Interviewer: The target is a DUF4494 domain-containing protein from Dothideomycetidae.

Target sequence: MTKWYSSKTVYRSETGKVYHGAEEMKAWMTELFYSFEANKHIPEYYVQYKVDGATKIHVGFRRLLWIKGNTGPEPDTDTPVAWICEIGPADDPDAYLGLQFKTSSIHWDKTQTVALLKKKLPSDL

Starting minibinder: MSEKMKKALKKMKEYEKKQSKFIEENNPDASEEDLAVMKFIAKIFGIAYIASQGHISAYDLFFLQ

The predicted pose of the binder on its target:
């Protein structure tokens, strides 16, 4: 986990919930994708800039999700997502290219996805 | 490790090499720091795409990098 995320990373989810460190990030990612057969992220834009020596990145992408049981070609949902992160020098020697996510947040409207999950997987929501 | 995962890891190595060369060739004036950031982001997007094509968890592929 620390290959990608600082041990002191701070992540803010789409609901505003905050996760601290690589292990909480792993738990969040596991919970998020548990209900889905597949996911695809299609990048649309990318902006990189510097603030006080830190590299900030704004990424816009489409999040395509297949709920468990959907093995067909069409996703159940297709949602625009904004991902905003700070990348900086790693504190782990195994980090990719000496870099880690220091902070990040995700912004998307998951209303349609949650409604479909409740309809298709009511006991797991 | 599954066969699907082994294939995805091979595709990731090929993708990474190709993308690193592409990034270097198209950004001759970029600093090494800026090139590293571009390569870092390209790797993240490659993980998502290759996992989707291979019908494996992007999450699992991400942690095996």
């Amino acid at each position: 986990m620390t290959k990608w995320y600082s041990s002191k990373t701070v992540y803010r989810s789409e609901t505003g919930k905050v996760y601290h460190g690589a292990e909480e990030m792993k738990a969040w990612m596991t919970e998020l994708f548990y209900s889905f057969e597949a996911n695809k992220h299609i990048p649309e834009y990318y902006v990189q800039y510097k603030v006080d020596g830190a590299t900030k990145i704004h990424v816009g992408f489409r999040r395509l999700l297949w709920i468990k049981g959907n093995t067909g070609p069409e996703p159940d949902t297709d949602t625009p997502v904004a991902w905003i992160c700070e990348i900086g020098p790693a504190d782990d020697p195994d980090a990719y290219l000496g870099l880690q996510f220091k902070t990040s947040s995700i912004h998307w409207d998951k209303t349609q996805t949650v409604a479909l999950l409740k309809k298709k997987l009511p006991s797991d929501l | 490790m599954s066969e699907k995962m082994k294939k995805a890891l091979k595709k990731m190595k090929e993708y990474e090499k190709k993308q690193s060369k592409f990034i270097e060739e198209n950004n001759p004036d970029a600093s090494e720091e800026d090139l590293a950031v571009m390569k870092f982001i390209a790797k993240i997007f490659g993980i998502a795409y290759i996992a989707s094509q291979g019908h494996i968890s992007a999450y699992d592929l991400f942690f095996l990098q």

Every structure and binding outcome discussed here is computed, not measured.

What does Y49->N + F63->E do to the binder?

Designer: Binder Y49 starts against target K40, and binder F63 against target M1 and K26. The mutant brings a large predicted gain and becomes the running best. N49 hydrogen-bonds to the backbone of target H41, while E63 bonds to target M1's backbone and, through its own backbone, to target K3. Polar groups may suit these backbone sites better than bulky rings, though neither mutation can be credited alone.

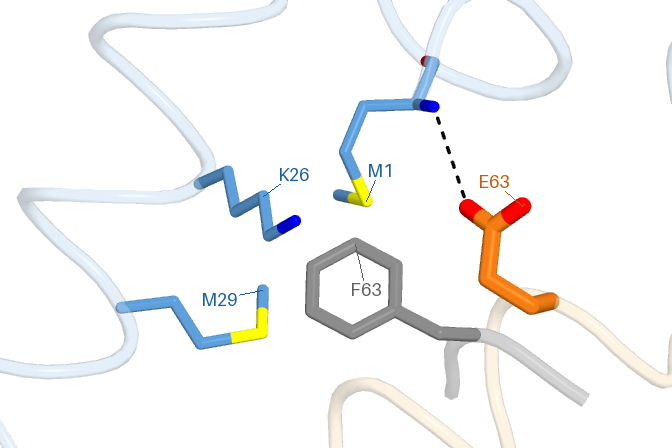
F63->E beside target M1, K26 and M29, with the old side chain gray, the new one orange and target residues blue. In every panel, a dashed line is a polar contact in that particular model; some don't hold up in repeat predictions, and the text doesn't count them.

Interviewer: What about K39->W + F62->I?

Designer: Binder K39 only grazes target Y96 and L97, while binder F62 rests on target W4 and M29, with a backbone hydrogen bond to W4. The predicted loss is large. W39 remains peripheral, and I62 touches W4 but loses M29 and the bond. Isoleucine's branched shape may fit poorly here.

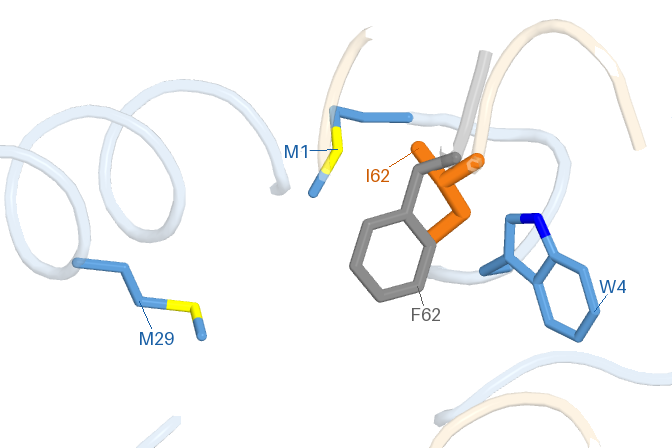
F62->I with target M1, W4 and M29.

Interviewer: And I41->T + S52->H?

Designer: Binder I41 nestles among target Y46, I57, V59, W83, I87 and F101, and binder S52 bonds to target N39's backbone. The pair is predicted to impair binding. T41 retains only Y46 and I57, and H52 touches target A38 and N39 without the bond. Threonine is probably too small and polar for that hydrophobic patch.

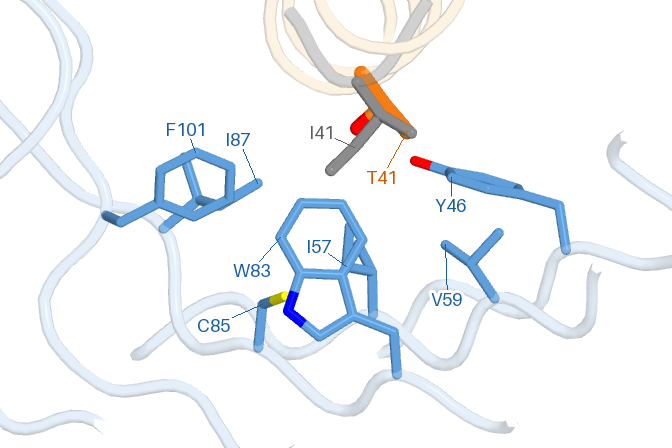
I41->T among target Y46, I57, V59, W83, I87 and F101.

Interviewer: How does F40->Y + L64->W fare?

Designer: Binder F40 sits among target W4, I87, L99, Q100 and F101, whereas binder L64 just brushes target K3. A large loss is predicted. Y40 bonds to target W4's backbone and trades target Q100 for Y96, while W64 finds no lasting partner. The new bond may not repay the cost of burying a hydroxyl.

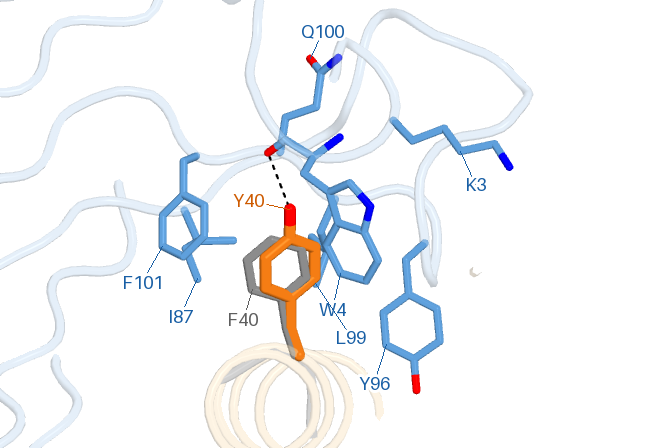
F40->Y among target W4, I87, Y96, L99, Q100 and F101.

Interviewer: What happens with V37->A + N49->E?

Designer: Binder V37 touches target Q48, T55 and I57, and binder N49 meets target K40 and bonds to target H41. This is a predicted loss. A37 contacts target I57 and I87 instead, and E49 exchanges the H41 bond for a backbone bond to target N39. Either reduced packing or that exchange could be responsible.

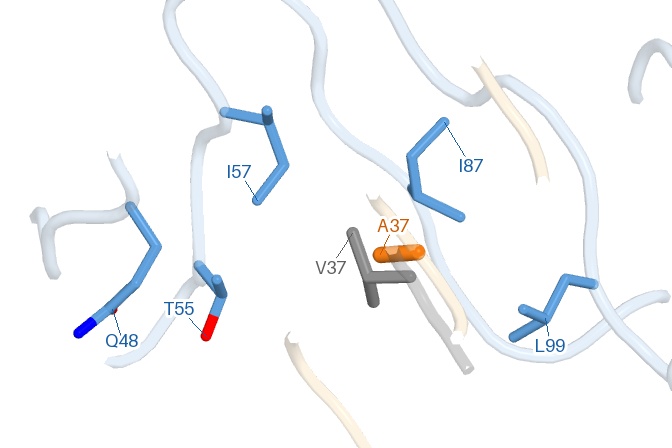
V37->A with target Q48, T55, I57 and I87.

Interviewer: And Y59->N + F62->I?

Designer: Binder Y59 lies against target M1 and K26, and binder F62 against target W4 and M29. Predicted binding weakens. N59 bonds to K26's backbone but leaves M1, while I62 keeps its W4 contact and bond but leaves M29. Less cover for the two target methionines is a plausible cause.

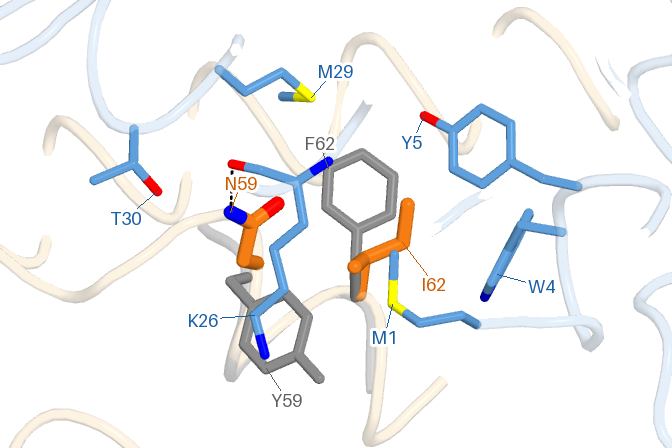
Y59->N + F62->I near target M1, W4, K26 and M29.

Interviewer: What comes of V37->I + F45->Q?

Designer: Binder V37 meets target Q48, T55 and I57, and binder F45 spans target H41, P43, V59, F61 and W83. The mutant is predicted to impair binding. I37 adds target I87, but Q45 replaces all the ring's packing with a hydrogen bond to H41. A polar amide probably suits this largely nonpolar surface poorly.

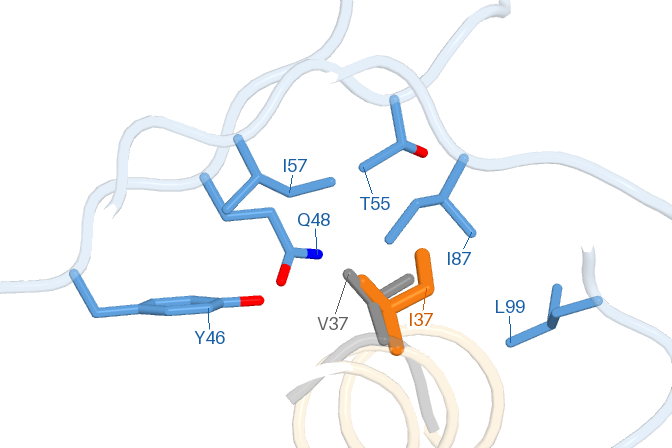
V37->I beside target Q48, T55, I57 and I87.

Interviewer: How about Y59->V + F62->M?

Designer: The binder's Y59 touches target M1 and K26, and its F62 touches target W4 and M29. There is a predicted gain, and both mutations join the running best. Binder V59 contacts K26 and M29, while M62 reaches M1, W4 and M29 and preserves the backbone bond. Flexible methionine beside a compact valine may follow this surface more closely than two rings.

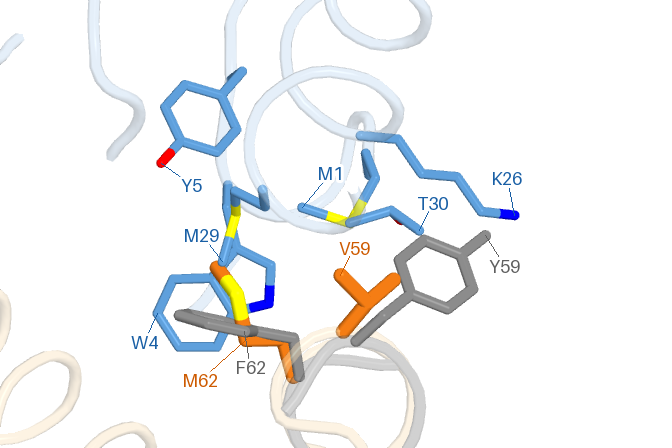
Y59->V + F62->M near target M1, W4, K26 and M29.

Interviewer: What does N49->W + V59->Y do?

Designer: Binder N49 touches target K40 and bonds to target H41, and binder V59 meets target K26 and M29. The result is a predicted loss. W49 keeps only K40. Y59 bonds to target M1's backbone, but both it and binder M62 are out of contact with M29. Losing the H41 bond, the M29 packing or both may explain it.

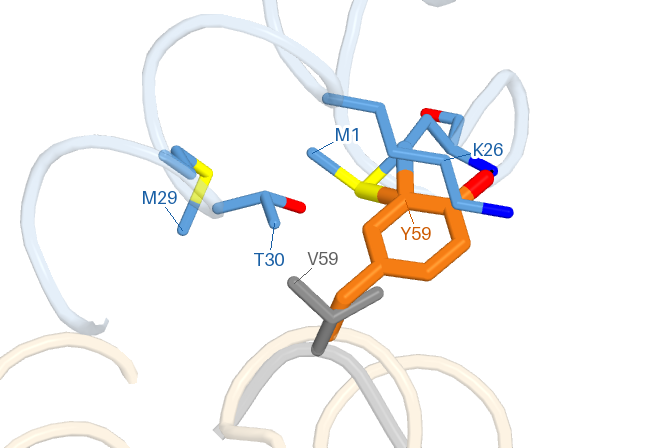
Binder V59->Y with target M1, K26, M29 and T30.

Interviewer: And I41->L + K43->R?

Designer: Binder I41 now contacts target Y46, I57, W83, I87 and F101, and binder K43 lies along target W4 and Y96. These mutations are predicted to impair binding. L41 loses Y46, while R43 keeps lysine's partners. Shape may matter at position 41 as well as hydrophobicity, though arginine could contribute.

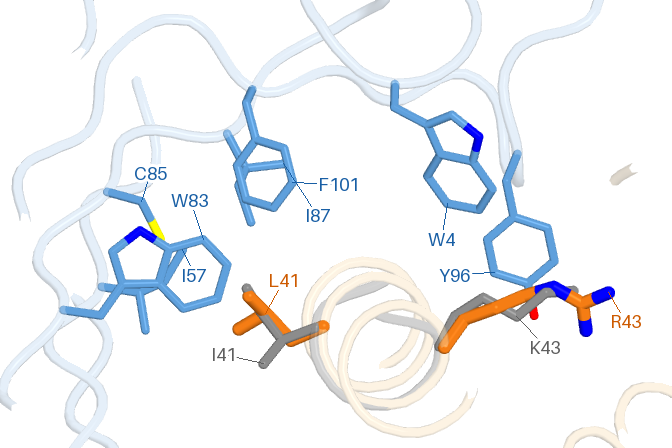
I41->L + K43->R with target W4, I57, W83, I87, Y96 and F101.

Interviewer: What about I41->T + I44->L?

Designer: Binder I41 occupies that same patch, and binder I44 meets target W4, W83 and F101. Predicted binding falls sharply. L44 keeps those partners, but T41 only skims target I57 and I87. As with the earlier threonine mutant, lost hydrophobic packing at position 41 is the likely cause.

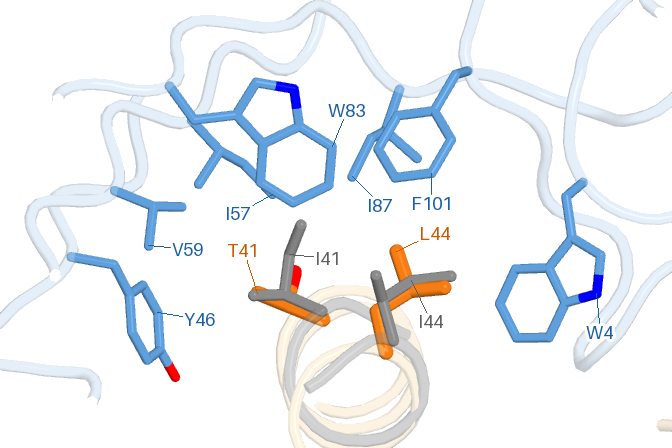
I41->T + I44->L among target W4, Y46, I57, W83, I87 and F101.

Interviewer: How does F45->V + Q65->F compare?

Designer: Binder F45 covers target H41, P43, V59, F61 and W83, and binder Q65 touches target W4. Predicted binding is about unchanged, so the running best stays. V45 holds only P43, and F65 makes just glancing contact. The contacts don't explain why shedding so much packing costs so little.

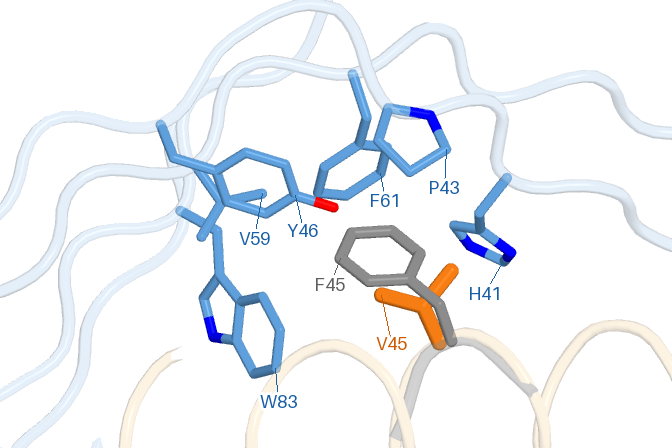
F45->V with target H41, P43, V59, F61 and W83.

Interviewer: And D34->L + F40->S?

Designer: Binder D34 hydrogen-bonds to target Q48, and binder F40 fills the site lined by target W4, I87, L99, Q100 and F101. This gives a large predicted loss. L34 scarcely reaches Q48, and S40 touches only target Y96. Emptying the ring's site probably hurts, and the missing Q48 bond may add to it.

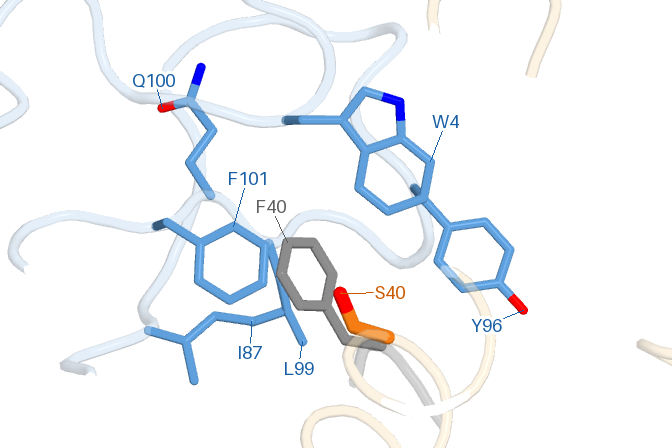
F40->S among target W4, I87, Y96, L99, Q100 and F101.

Interviewer: What happens with S20->N + A58->P?

Designer: Binder S20 has no consistent partner on the target, and binder A58 touches target F33. The pair is predicted to improve binding and is carried into the running best. N20 hydrogen-bonds to target Y96, and binder A36 and K39 settle against target L97. Asparagine's longer reach may help. P58 makes no stable target contact, so its role is unclear.

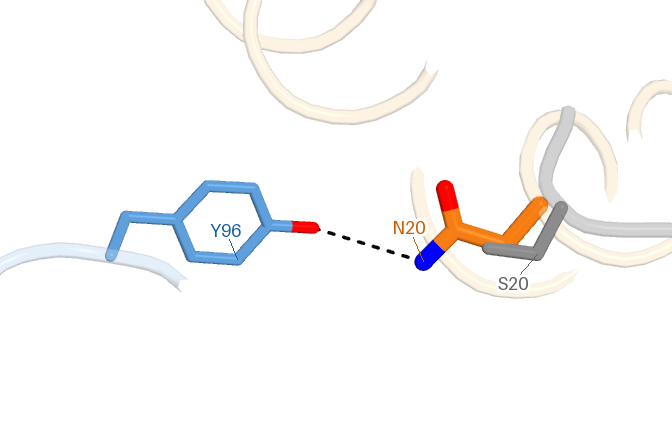
S20->N beside target Y96.

Interviewer: What about F40->Y + N49->D?

Designer: Binder F40 sits in its site between target W4, I87 and F101, and binder N49 bonds to target H41's backbone. The predicted loss is large. The binder cannot be placed reliably on the target, so there are no new contacts to interpret. The result echoes the earlier F40->Y mutant, but neither isolates tyrosine.

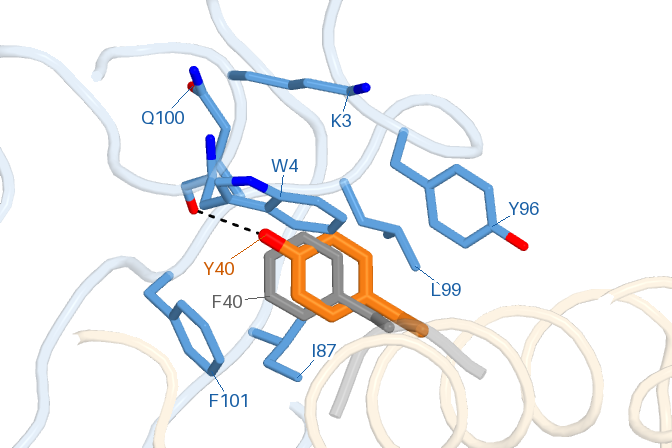
F40->Y with target W4, I87, L99, Q100 and F101.

Interviewer: And F45->V + V59->W?

Designer: Binder F45 covers the patch around target P43 and W83, and binder V59 meets target K26 and M29. No real change is predicted, and neither mutation is kept. V45 again holds only P43, while W59 adds target M1 and a hydrogen bond to target T30. The effects might cancel, but the earlier valine mutant suggests that position 45 tolerates a smaller nonpolar residue.

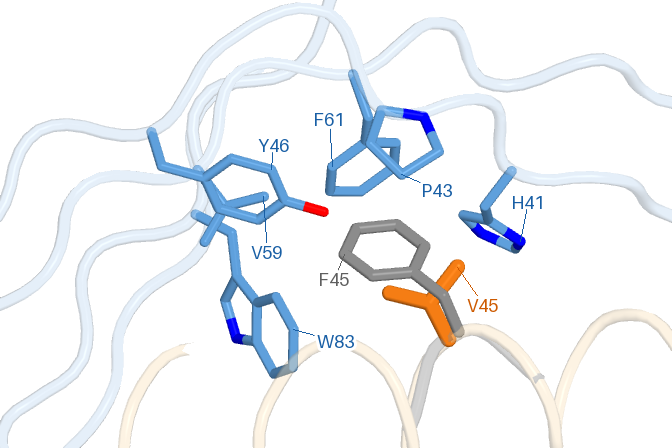
F45->V near target H41, P43, V59, F61 and W83.

Interviewer: How does K43->R + F45->E fare?

Designer: Binder K43 lies along target W4 and Y96, and binder F45 covers the target's P43 patch. The mutant shows a predicted loss. R43 keeps the same partners, while E45 has only a hydrogen bond to target H41. Given the valine and glutamine mutants, polarity seems costlier than small size here, although arginine also appeared in an earlier loss.

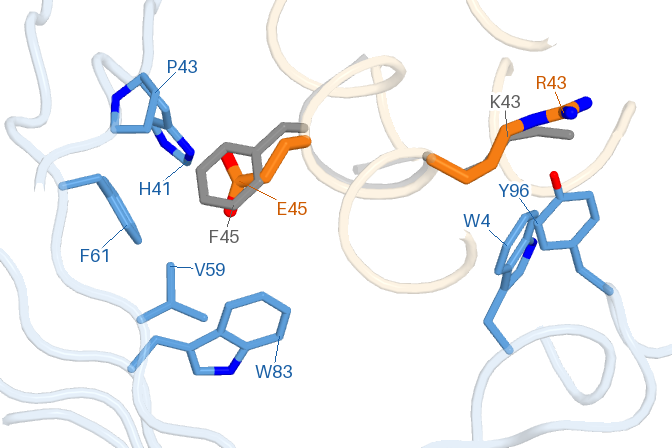
K43->R + F45->E with target W4, H41, P43, F61, W83 and Y96.

Interviewer: What does A36->M + M62->I do?

Designer: Binder A36 touches target L97, and binder M62 touches target M1, W4 and M29. The pair is predicted to impair binding. Both new residues keep those partners, though binder N20 loses its bond to target Y96 and binder K39 leaves L97. The local contacts offer no explanation, but every mutant containing I62 has fared worse.

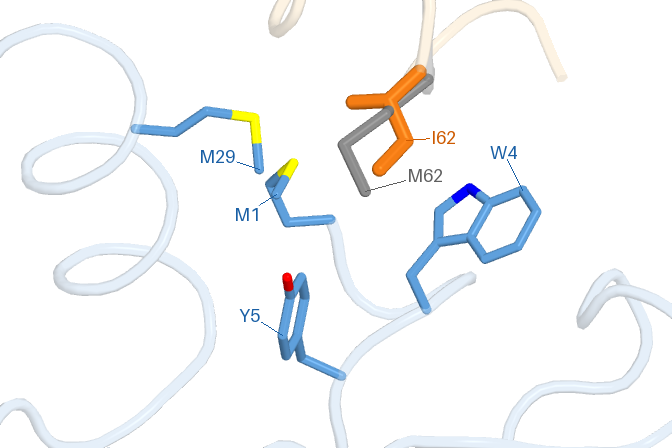
M62->I with target M1, W4, Y5 and M29.

Interviewer: Which design is best overall?

Designer: It carries S20->N + Y49->N + A58->P + Y59->V + F62->M + F63->E, a large predicted gain over the start, with a confidently modelled interface.

Final sequence: MSEKMKKALKKMKEYEKKQNKFIEENNPDASEEDLAVMKFIAKIFGIANIASQGHISPVDLMELQ

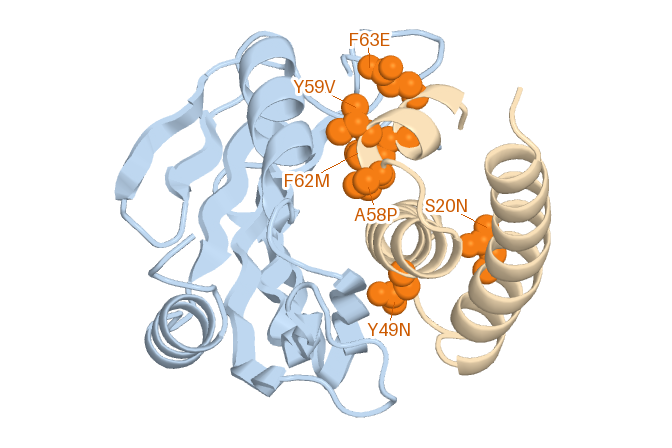
The final complex, with the target pale blue, the binder pale orange and side chains that differ from the start as orange spheres.

Interviewer: So what does this target want from a binder?

Designer: The predictions favor a hydrophobic face on the binder's second helix, laid against the target's strands and its loop residue W4. Binder V37, F40, I41, I44 and F45 form that face. Phenylalanine is favored at 40, by target W4, L99 and F101, and isoleucine at 41, by target Y46, I57 and W83. Position 45 appears to need a nonpolar side chain, but not necessarily a large one.

Around that core, they favor small hydrogen-bonding residues: binder N20, D34, N49 and S52 pair with target Y96, Q48, H41 and N39, respectively. On the third helix, binder V59 and M62 cover target M29, with tryptophan apparently tolerated at 59. Binder E63 makes a backbone bond to target K3 and, in the final model, a salt bridge to target K26.

The predictions disfavor tyrosine or serine at binder position 40, threonine or leucine at 41, arginine at 43, polar residues at 45, bulky or acidic residues at 49, and isoleucine at 62. Since the mutations all came in pairs, each single-position preference remains an inference.